# Antibody substitutions against ribosomal protein bS6

The target is small ribosomal subunit protein bS6 from Candidatus Nealsonbacteria.

Target sequence: MKNYQLAVLADPDIVDESAEEIKNKIIASVQNEGGLVISSSKTEKRKLGHPIKGKISAFFFALDISFDPKKISQIKSNLNSEKSILRCMIIIKEMTEERPGKIEAPQKDPEEKKVELEKMDEKIDEILQ

Starting antibody Fv, numbered sequentially along each chain: VH: QVQLVQSGAEVKKPGASVKVSCKASGYTFEKYFMHWVRQAPGQRLEWMGDIFGEPSLVGYNQKFKGRVTITRDTSASTAYMELSSLRSEDTAVYYCARMYKGSLDSWGQGTLVTVSS VL: DIVMTQSPLSLPVTPGEPASISCRSRQSLLNSNGNNLLAWYLQKPGQSPQLLIYKASNRASGVPDRFSGSGSGTDFTLKISRVEAEDVGVYYCFQSLQYPVTFGGGTKLEIK

Backbone model:
């Protein structure tokens, strides 16, 4: 299990409450595949820094999840195939301690870790205004 | 005015399948989730599944695993629910309902499905 | 699954008197946007359910103001300030926070 942030941009032309229902459906998908939803953001309509699929705004939400690394690409693929999803992004977060049978990955030095986190934040900011 | 008009009552034998239609009008069909809910005689309401989007995001109640299929035809503003391998316990009224503001705000008139041996 | 428990199961009421129906969820129904995703329905005899209250306290369009909803988190109440003959039926609470979406067992309101 690894920690991810799943960031989703949904079609601005759907109703607000359908965007919230899409978020709830994604949460259910994570849980049905044995994952854990650690937290979810508000669902908010935001302007985009550049057009995506001809849209200049989107509904945005993010989910912090603990999920099987072998399954994460399938969730992204499924979401990206949906017309109402403009873009789905996966952001790797710091590793979480797990029990039992935990095997620690090799640690990155603190400066390397800091640079990775800053690059992730810049990606999100690039898409959103 | 939102309207959901369902197909008529059906009588089926055990082991058969039934497909109920739900034609929507008065709103933009593809922008909202459509849900299916059933009610057996004297029982509470029971969620079966829902559908949204293109290609469709579909969810099912695990109680019906493998027996329920929910589809839609956006050009006809129509949703469908098919229940296979019918049993007498599947005798119920089947409803379609639109989700809006966290609630099922508009309901079809219901379709009675009777499964008799 | 979020279990929804209603009380009472049966509620005989004299016309003109108030009524109160309780719904308790096993988990908080508060979402990330600060809304309680709890609705109330009335199913009159032989009819489809009709929405009375959404997001715990908001009256649906066309619902008389004698109906009100309150509560937050896990405990919710539907009140009818003055029961009328047309209010007879089964009342259901409903949560849409988490799939599968689930209903309470119902409260049958009767005129005595």
């Amino acid at each position: 299990m690894k920690n991810y942030q799943l960031a989703v941009l949904a079609d601005p032309d759907i109703v607000d409450e359908s965007a919230e229902e899409i978020k709830n459906k994604i949460i259910a998908s994570v849980q049905n595949e044995g994952g854990l939803v650690i937290s979810s953001s508000k669902t908010e309509k935001r302007k985009l820094g550049h057009p995506i699929k001809g849209k200049i705004s989107a509904f945005f939400f993010a989910l912090d999840i603990s999920f099987d690394p072998k399954k994460i690409s399938q969730i992204k693929s499924n979401l990206n195939s949906e017309k109402s999803i403009l873009r789905c992004m996966i952001i790797i977060k710091e590793m979480t301690e797990e029990r039992p049978g935990k095997i620690e990955a090799p640690q990155k030095d603190p400066e390397e870790k800091k640079v990775e986190l800053e690059k992730m934040d810049e990606k999100i900011d690039e898409i959103l205004q | 005015q939102v309207q959901l008009v369902q197909s008529g009552a059906e009588v089926k034998k055990p082991g058969a399948s039934v497909k109920v239609s739900c034609k929507a009008s008065g709103y933009t069909f593809e922008k909202y989730f459509m849900h299916w809910v059933r009610q057996a005689p004297g029982q509470r309401l029971e969620w079966m599944g829902d559908i949204f989007g293109e290609p469709s995001l579909v969810g099912y109640n695990q109680k019906f695993k493998g027996r329920v299929t929910i589809t839609r035809d956006t050009s006809a503003s129509t949703a469908y629910m098919e229940l296979s391998s019918l049993r007498s316990e599947d005798t119920a009224v089947y409803y379609c309902a639109r989700m809006y503001k966290g609630s099922l705000d508009s309901w079809g008139q219901g379709t009675l499905v009777t499964v008799s041996s | 699954d979020i279990v929804m428990t209603q009380s009472p199961l049966s509620l005989p009421v004299t016309p003109g008197e108030p009524a109160s129906i309780s719904c308790r969820s096993r988990q908080s129904l508060l979402n990330s946007n600060g809304n309680n995703l709890l609705a109330w329905y009335l199913q009159k005899p032989g009819q489809s359910p009709q929405l009375l209250i959404y997001k715990a306290s908001n009256r649906a369009s066309g619902v008389p103001d004698r109906f009100s909803g309150s509560g937050s988190g896990t405990d919710f109440t539907l009140k009818i300030s003055r029961v009328e003959a047309e209010d007879v039926g089964v009342y259901y609470c409903f949560q849409s926070l988490q799939y599968p979406v689930t209903f309470g067992g119902g409260t049958k309101l009767e005129i005595k």

All structures and binding effects described here are computed predictions, not measurements.

## 1. VL S96->R

VL S96, in CDR-L3, only grazes target N24. Does S96->R compromise recognition of the target?

Yes, predicted recognition is severely compromised. No reliable binding pose emerges, perhaps because arginine is too long for the space beside the target helix. The starting design remains the baseline.

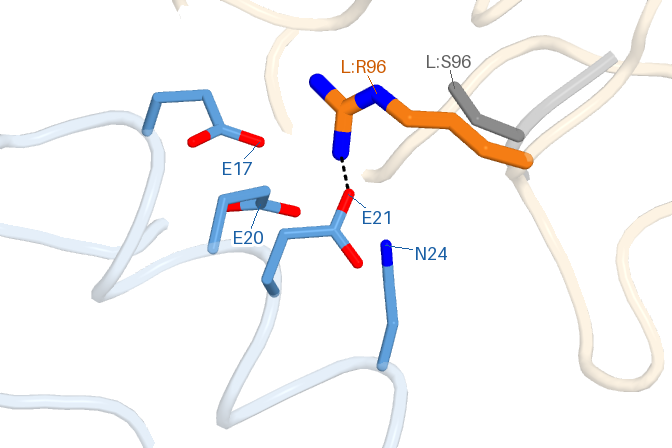
VL S96->R is shown with the old side chain in gray, the new one in orange, and target E17, E20, E21 and N24 in blue. Throughout, dashed lines are the polar contacts of just the one model drawn; only those that persist from model to model count as bonds in the text.

## 2. VH Y100->F + G102->A

In CDR-H3, VH Y100 rests against target E17, which VH G102 just brushes. True or false: would this pair boost affinity?

False; predicted affinity goes down. Both new residues only skim E17, and VL S32 trades a hydrogen bond to the target's S40 backbone for one to K23. Either substitution could be responsible, and neither is kept.

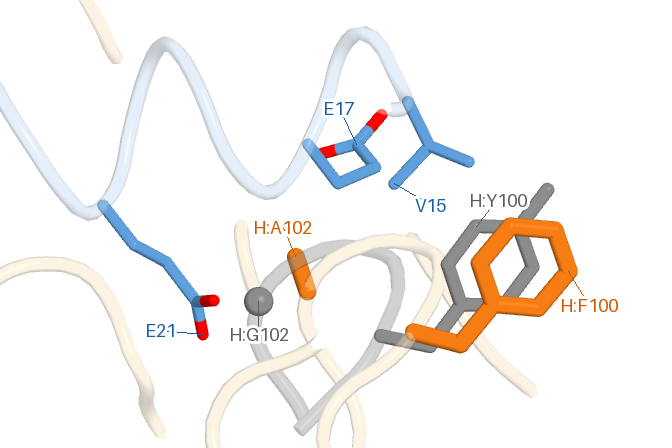
VH Y100->F + G102->A appears beside target V15, E17 and E21.

## 3. VH F33->Y + F52->L

VH F33 in CDR-H1 lies against target E21 and I22, while VH F52 in CDR-H2 contacts S18, I22 and S84. Is this variant worth pursuing for binding?

No, it is predicted to bind far worse, with no dependable pose. Burying tyrosine's hydroxyl may be costly, though this pair alone cannot separate the two effects. The baseline stands.

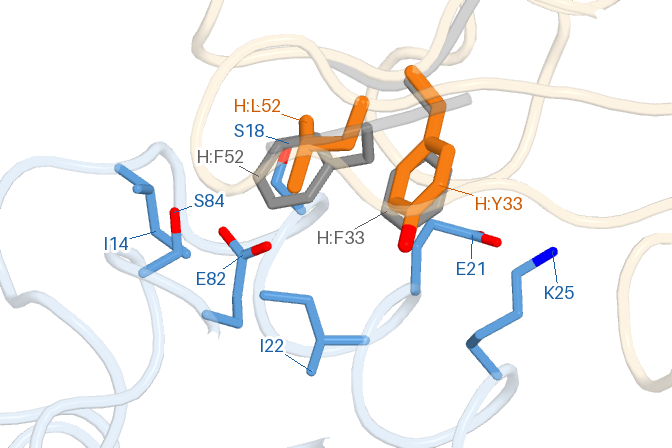
VH F33->Y + F52->L is overlaid on the earlier pose, near target S18, E21, I22 and S84.

## 4. VH E30->T + F52->L

VH E30 in CDR-H1 has no lasting target contact, and VH F52 meets target S18, I22 and S84. Is this variant likely to gain or lose affinity?

It is predicted to gain affinity and becomes the baseline. VH L52 settles against target I14, which VH T30 grazes. VH K31 now packs against target I14 and V15, and VH H35 hydrogen-bonds to target E21. Hydrogen bonds to the target's D13 and K83 backbones disappear, as does packing against S81.

A closer fit around the target's I14 loop may explain the gain, though neither substitution earns sole credit. Since leucine is tolerated here, VH F33->Y becomes the likelier culprit in variant 3.

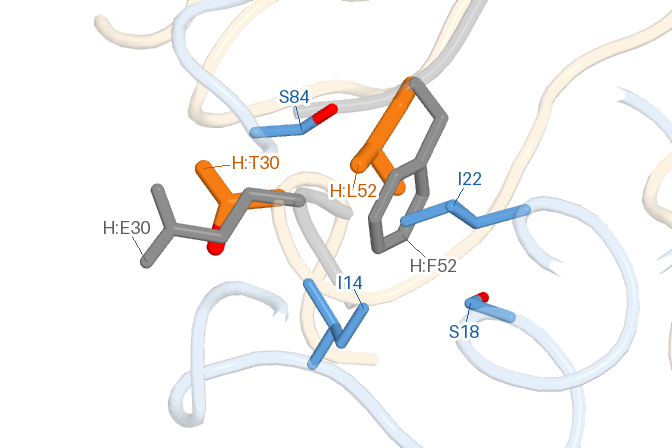
VH E30->T + F52->L is shown near target I14, S18, I22 and S84, with the old binder overlaid on the new pose.

## 5. VH G102->R

In this baseline, VH G102 makes no persistent target contact. If G102->R were made, would binding suffer?

Yes, predicted binding would suffer greatly. Arginine forms a salt bridge with target E21, but VH K31 loses its packing against target I14. CDR-H3 may need glycine's small size or backbone freedom more than an added charge pair, so glycine stays.

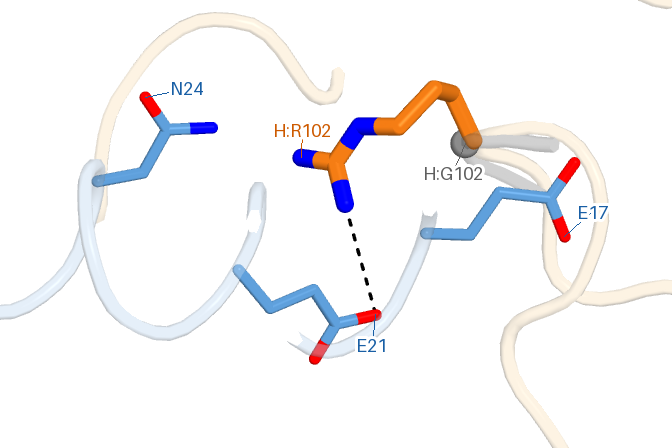
VH G102->R is drawn with target E17, E21 and N24.

## 6. VH V58->T

VH V58 in CDR-H2 does not consistently reach the target. Does V58->T hurt or help binding?

Neither; predicted binding is about the same. Threonine only brushes target K25, and a similarly sized side chain at the interface's edge probably changes little. The baseline keeps valine.

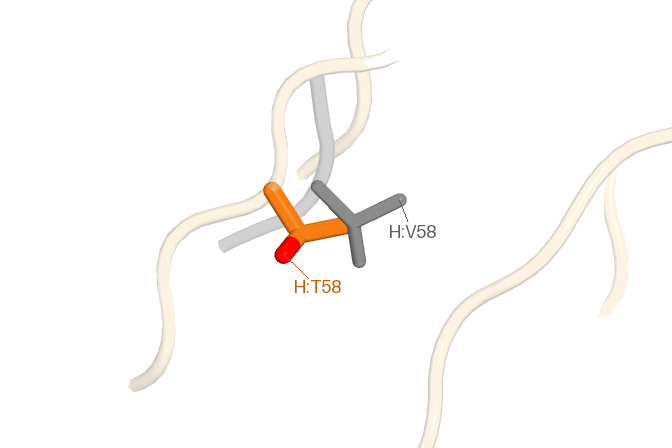
VH V58->T is shown with no target residue close enough to draw.

## 7. VL S96->Q

VL S96 still lightly touches target N24. Does S96->Q compromise recognition?

Yes, predicted recognition is compromised, and serine is retained. Glutamine makes only glancing contact with target E21 and N24. Together with the arginine result, this suggests that the position suits a short side chain.

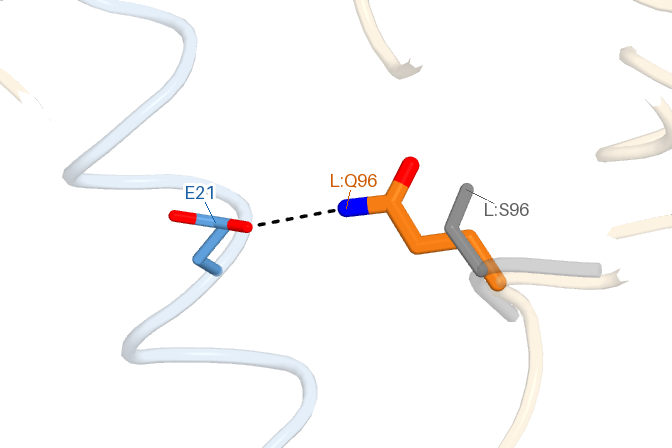
VL S96->Q appears next to target E21.

## 8. VH T30->V + VL Y99->N

VH T30 grazes target I14. VL Y99 in CDR-L3 hydrogen-bonds to target E21 and lies against N24 and K25. True or false: would this pair raise affinity?

False; computed affinity falls, and the baseline is unchanged. VH V30 has no lasting contact, while VL N99 merely skims target K25 and A28. Losing the ring against the helix is a plausible cause, although valine may contribute.

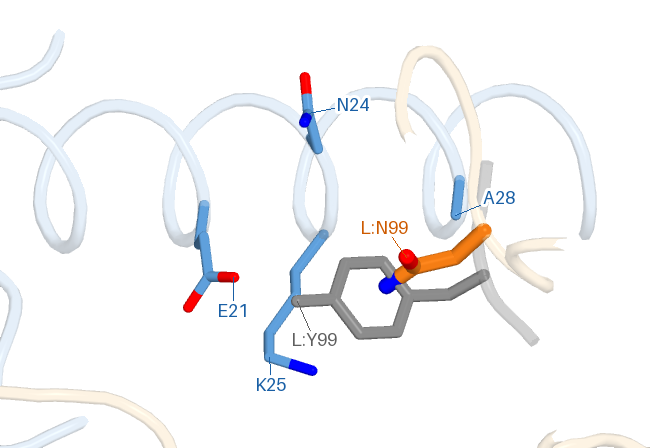
VL Y99->N is shown with target E21, N24, K25 and A28.

## 9. VH F33->M + L57->I

VH F33 now covers target S18, E21, I22 and K25, and VH L57 in CDR-H2 contacts I22, K25 and E82. Is this variant worth pursuing?

No, its modelled binding is much worse, and it is dropped. No convincing pose is found. Both replacements remain hydrophobic, which suggests that shape matters at one or both positions.

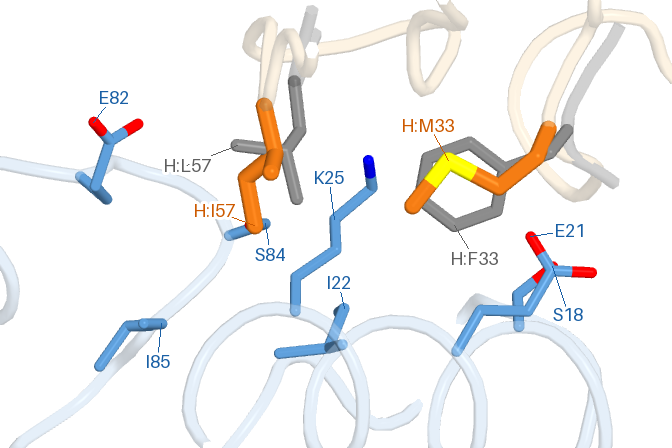
VH F33->M + L57->I is drawn near target S18, E21, I22, K25 and E82.

## 10. VH F33->S + VL L97->M

VH F33 spans the target helix from S18 to K25, whereas VL L97 in CDR-L3 just brushes target N24. Is affinity likely to rise or fall?

It is predicted to fall sharply, so the baseline holds. The variant has no dependable pose. Serine probably cannot replace the ring's broad packing surface, though the effect of methionine is not isolated.

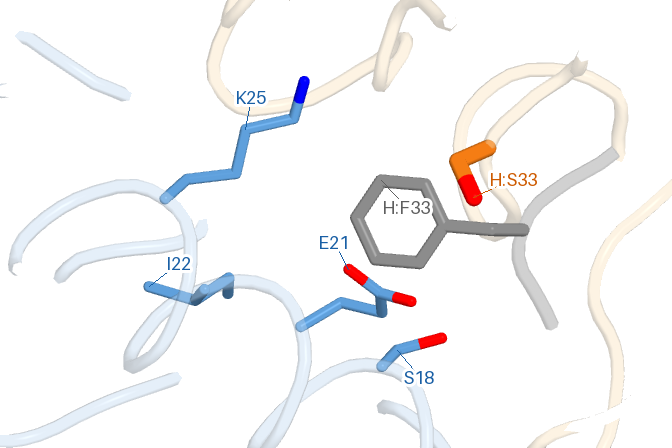
VH F33->S appears with target S18, E21, I22 and K25.

## 11. VH T30->S + VL S32->G

VH T30 lightly touches target I14, and VL S32 in CDR-L1 hydrogen-bonds to target S40. If both substitutions were made, would binding suffer?

Yes, binding is expected to suffer, and neither is adopted. VH S30 holds no regular contact, and VL G32 only skims target S40, S41 and K42. The cost may come from losing the VL serine's hydroxyl, the VH threonine's methyl group, or both.

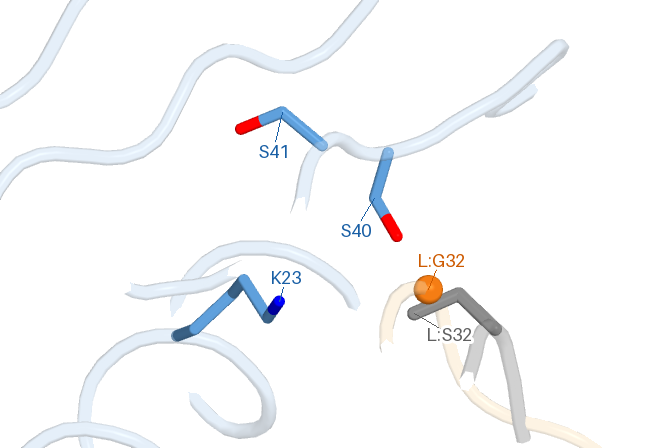
VL S32->G is shown beside target K23, S40 and S41.

## 12. VH M99->D

VH M99 in CDR-H3 rests against target E21. Does M99->D hurt or help binding?

It hurts predicted binding badly, leaving no reliable pose. Aspartate probably sacrifices packing while bringing negative charge close to target E17 and E21. Methionine stays.

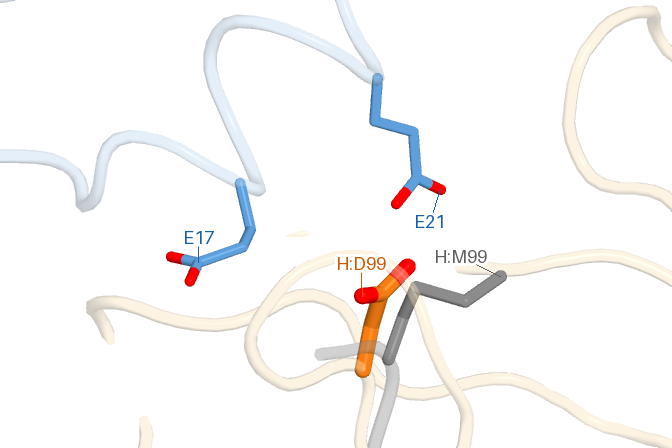
VH M99->D is drawn with target E17 and E21.

## 13. VH L57->K + M99->L

VH L57 contacts target I22, K25 and E82, while VH M99 meets target E21. Does this pair compromise recognition?

Yes, predicted recognition deteriorates greatly, and the pair is discarded. No trustworthy pose is available to explain it. Lysine might be repelled by target K25, or branched leucine might fit less well than flexible methionine.

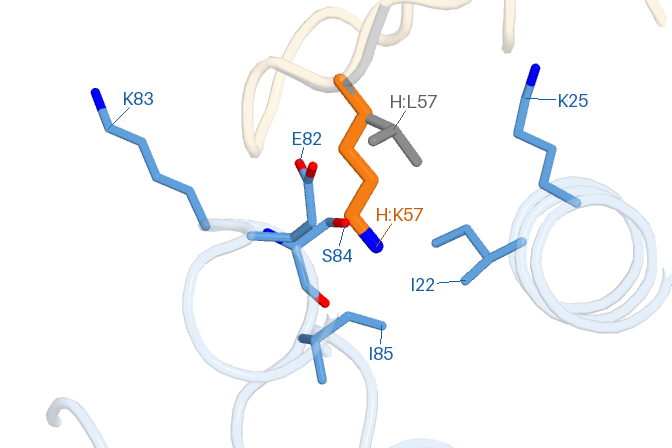
VH L57->K is overlaid on the earlier pose, near target I22, K25, E82 and K83.

## 14. VH Y100->D

VH Y100 lies against target E17. True or false: would Y100->D boost affinity?

True, predicted affinity goes up, and this becomes the baseline. Aspartate itself only grazes E17, but VH M99 now packs against that glutamate, and the VH G102 backbone hydrogen-bonds to it. Although two acids would normally repel, removing the bulky ring may let the rest of CDR-H3 settle around E17.

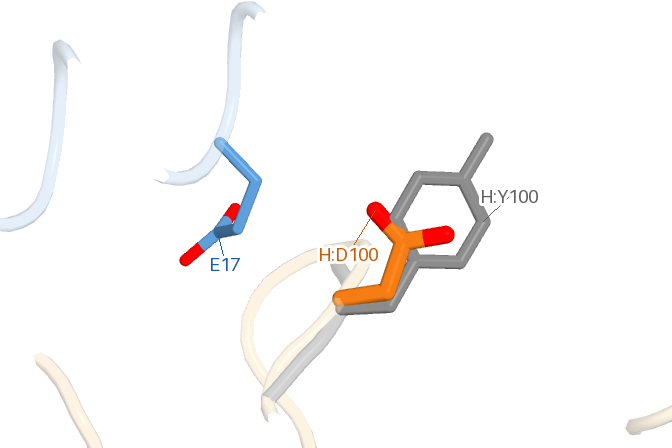
VH Y100->D appears beside target E17.

## 15. VL L37->Q + Y99->F

VL L37 in CDR-L1 has no lasting target contact. VL Y99 hydrogen-bonds to target E21 and rests against N24 and K25. Is this variant worth pursuing for binding?

Yes, it is predicted to bind better and replaces the baseline. VL F99 packs against target E21, N24 and K25, while VL Q37 stays out of regular contact. Hydrogen bonds are gained from VL S32 to target S40 and from VL N33 to target E20. The ring appears to matter more than its hydroxyl, and glutamine may influence CDR-L1 indirectly, but their contributions cannot be separated.

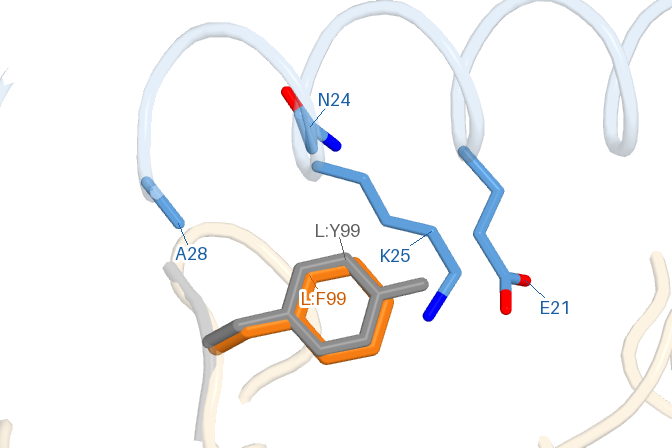
VL Y99->F is shown with target E21, N24, K25 and A28.

## 16. VH L52->R + VL F99->A

VH L52 sits against target I14, and VL F99 against target E21, N24 and K25. Is this variant likely to gain or lose affinity?

It is predicted to lose a great deal, so the baseline stands. No credible pose results. Placing a charge beside hydrophobic I14 and removing the ring from the helix could each be damaging.

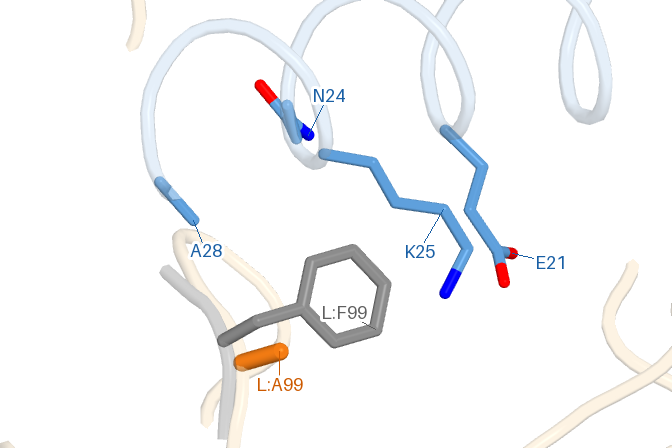
VL F99->A is overlaid on the earlier pose, beside target E21, N24, K25 and A28.

## 17. VH D50->P

VH D50 in CDR-H2 forms a salt bridge with target K25 and also lies near the like-charged target E21. If D50->P were made, would binding suffer?

Yes, modelled binding would suffer severely, and aspartate stays. Proline makes no lasting contact, the pose shifts, and packing is lost between VH K31 and target V15 and between VH F33 and target K25. Losing the salt bridge, possibly along with backbone distortion, seems to outweigh any relief from repulsion.

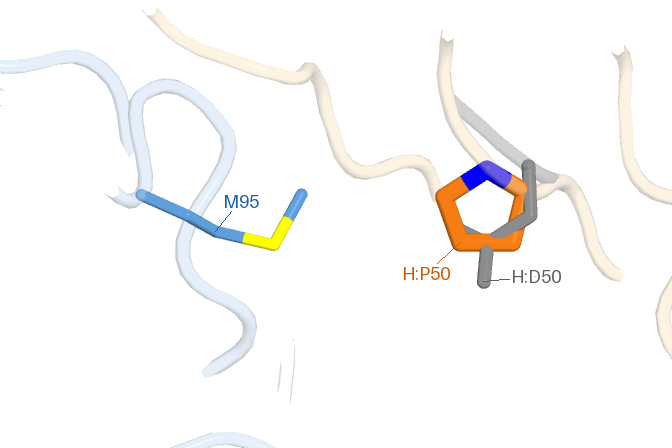
VH D50->P is shown with target M95, with the old binder overlaid on the new pose.

## What the predictions favor

The best design is variant 15, predicted to bind far better than the start. It carries VH E30->T + F52->L + Y100->D and VL L37->Q + Y99->F.

Final sequence: VH: QVQLVQSGAEVKKPGASVKVSCKASGYTFTKYFMHWVRQAPGQRLEWMGDILGEPSLVGYNQKFKGRVTITRDTSASTAYMELSSLRSEDTAVYYCARMDKGSLDSWGQGTLVTVSS VL: DIVMTQSPLSLPVTPGEPASISCRSRQSLLNSNGNNQLAWYLQKPGQSPQLLIYKASNRASGVPDRFSGSGSGTDFTLKISRVEAEDVGVYYCFQSLQFPVTFGGGTKLEIK

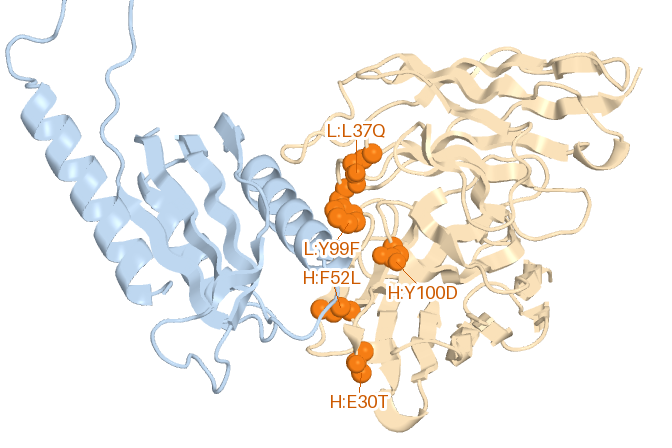
The whole final complex shows the target in pale blue, the binder in pale orange, and side chains that differ from the start as orange spheres.

The predictions favor a binder that covers the target helix from E17 to K25 with well-fitted nonpolar side chains: phenylalanine at VH 33 and VL 99, leucine at VH 57 and methionine at VH 99. On the adjoining target loop, VH L52 meets I14, VH Y32 meets V15, and VH K31 contacts both. Threonine is the best-supported choice at VH 30, although this preference, like several others, rests on paired substitutions.

Polar contacts complete the interface. VH D50 pairs with target K25, VH H35 bonds to target E21, and the VH G102 backbone bonds to target E17, apparently helped by the short aspartate at VH 100. VL S32 and N33 supply small hydrogen-bonding groups for target E20, K23, S40 and S41.

The predictions disfavor long side chains at VL 96 and VH 102, an acid at VH 99, proline at VH 50, and variants that remove the rings at VH 33 or VL 99. Charge alone is a poor guide here: near the same acidic patch, an arginine that forms a salt bridge lowers predicted affinity, while an aspartate that seems to make room for its neighbors raises it.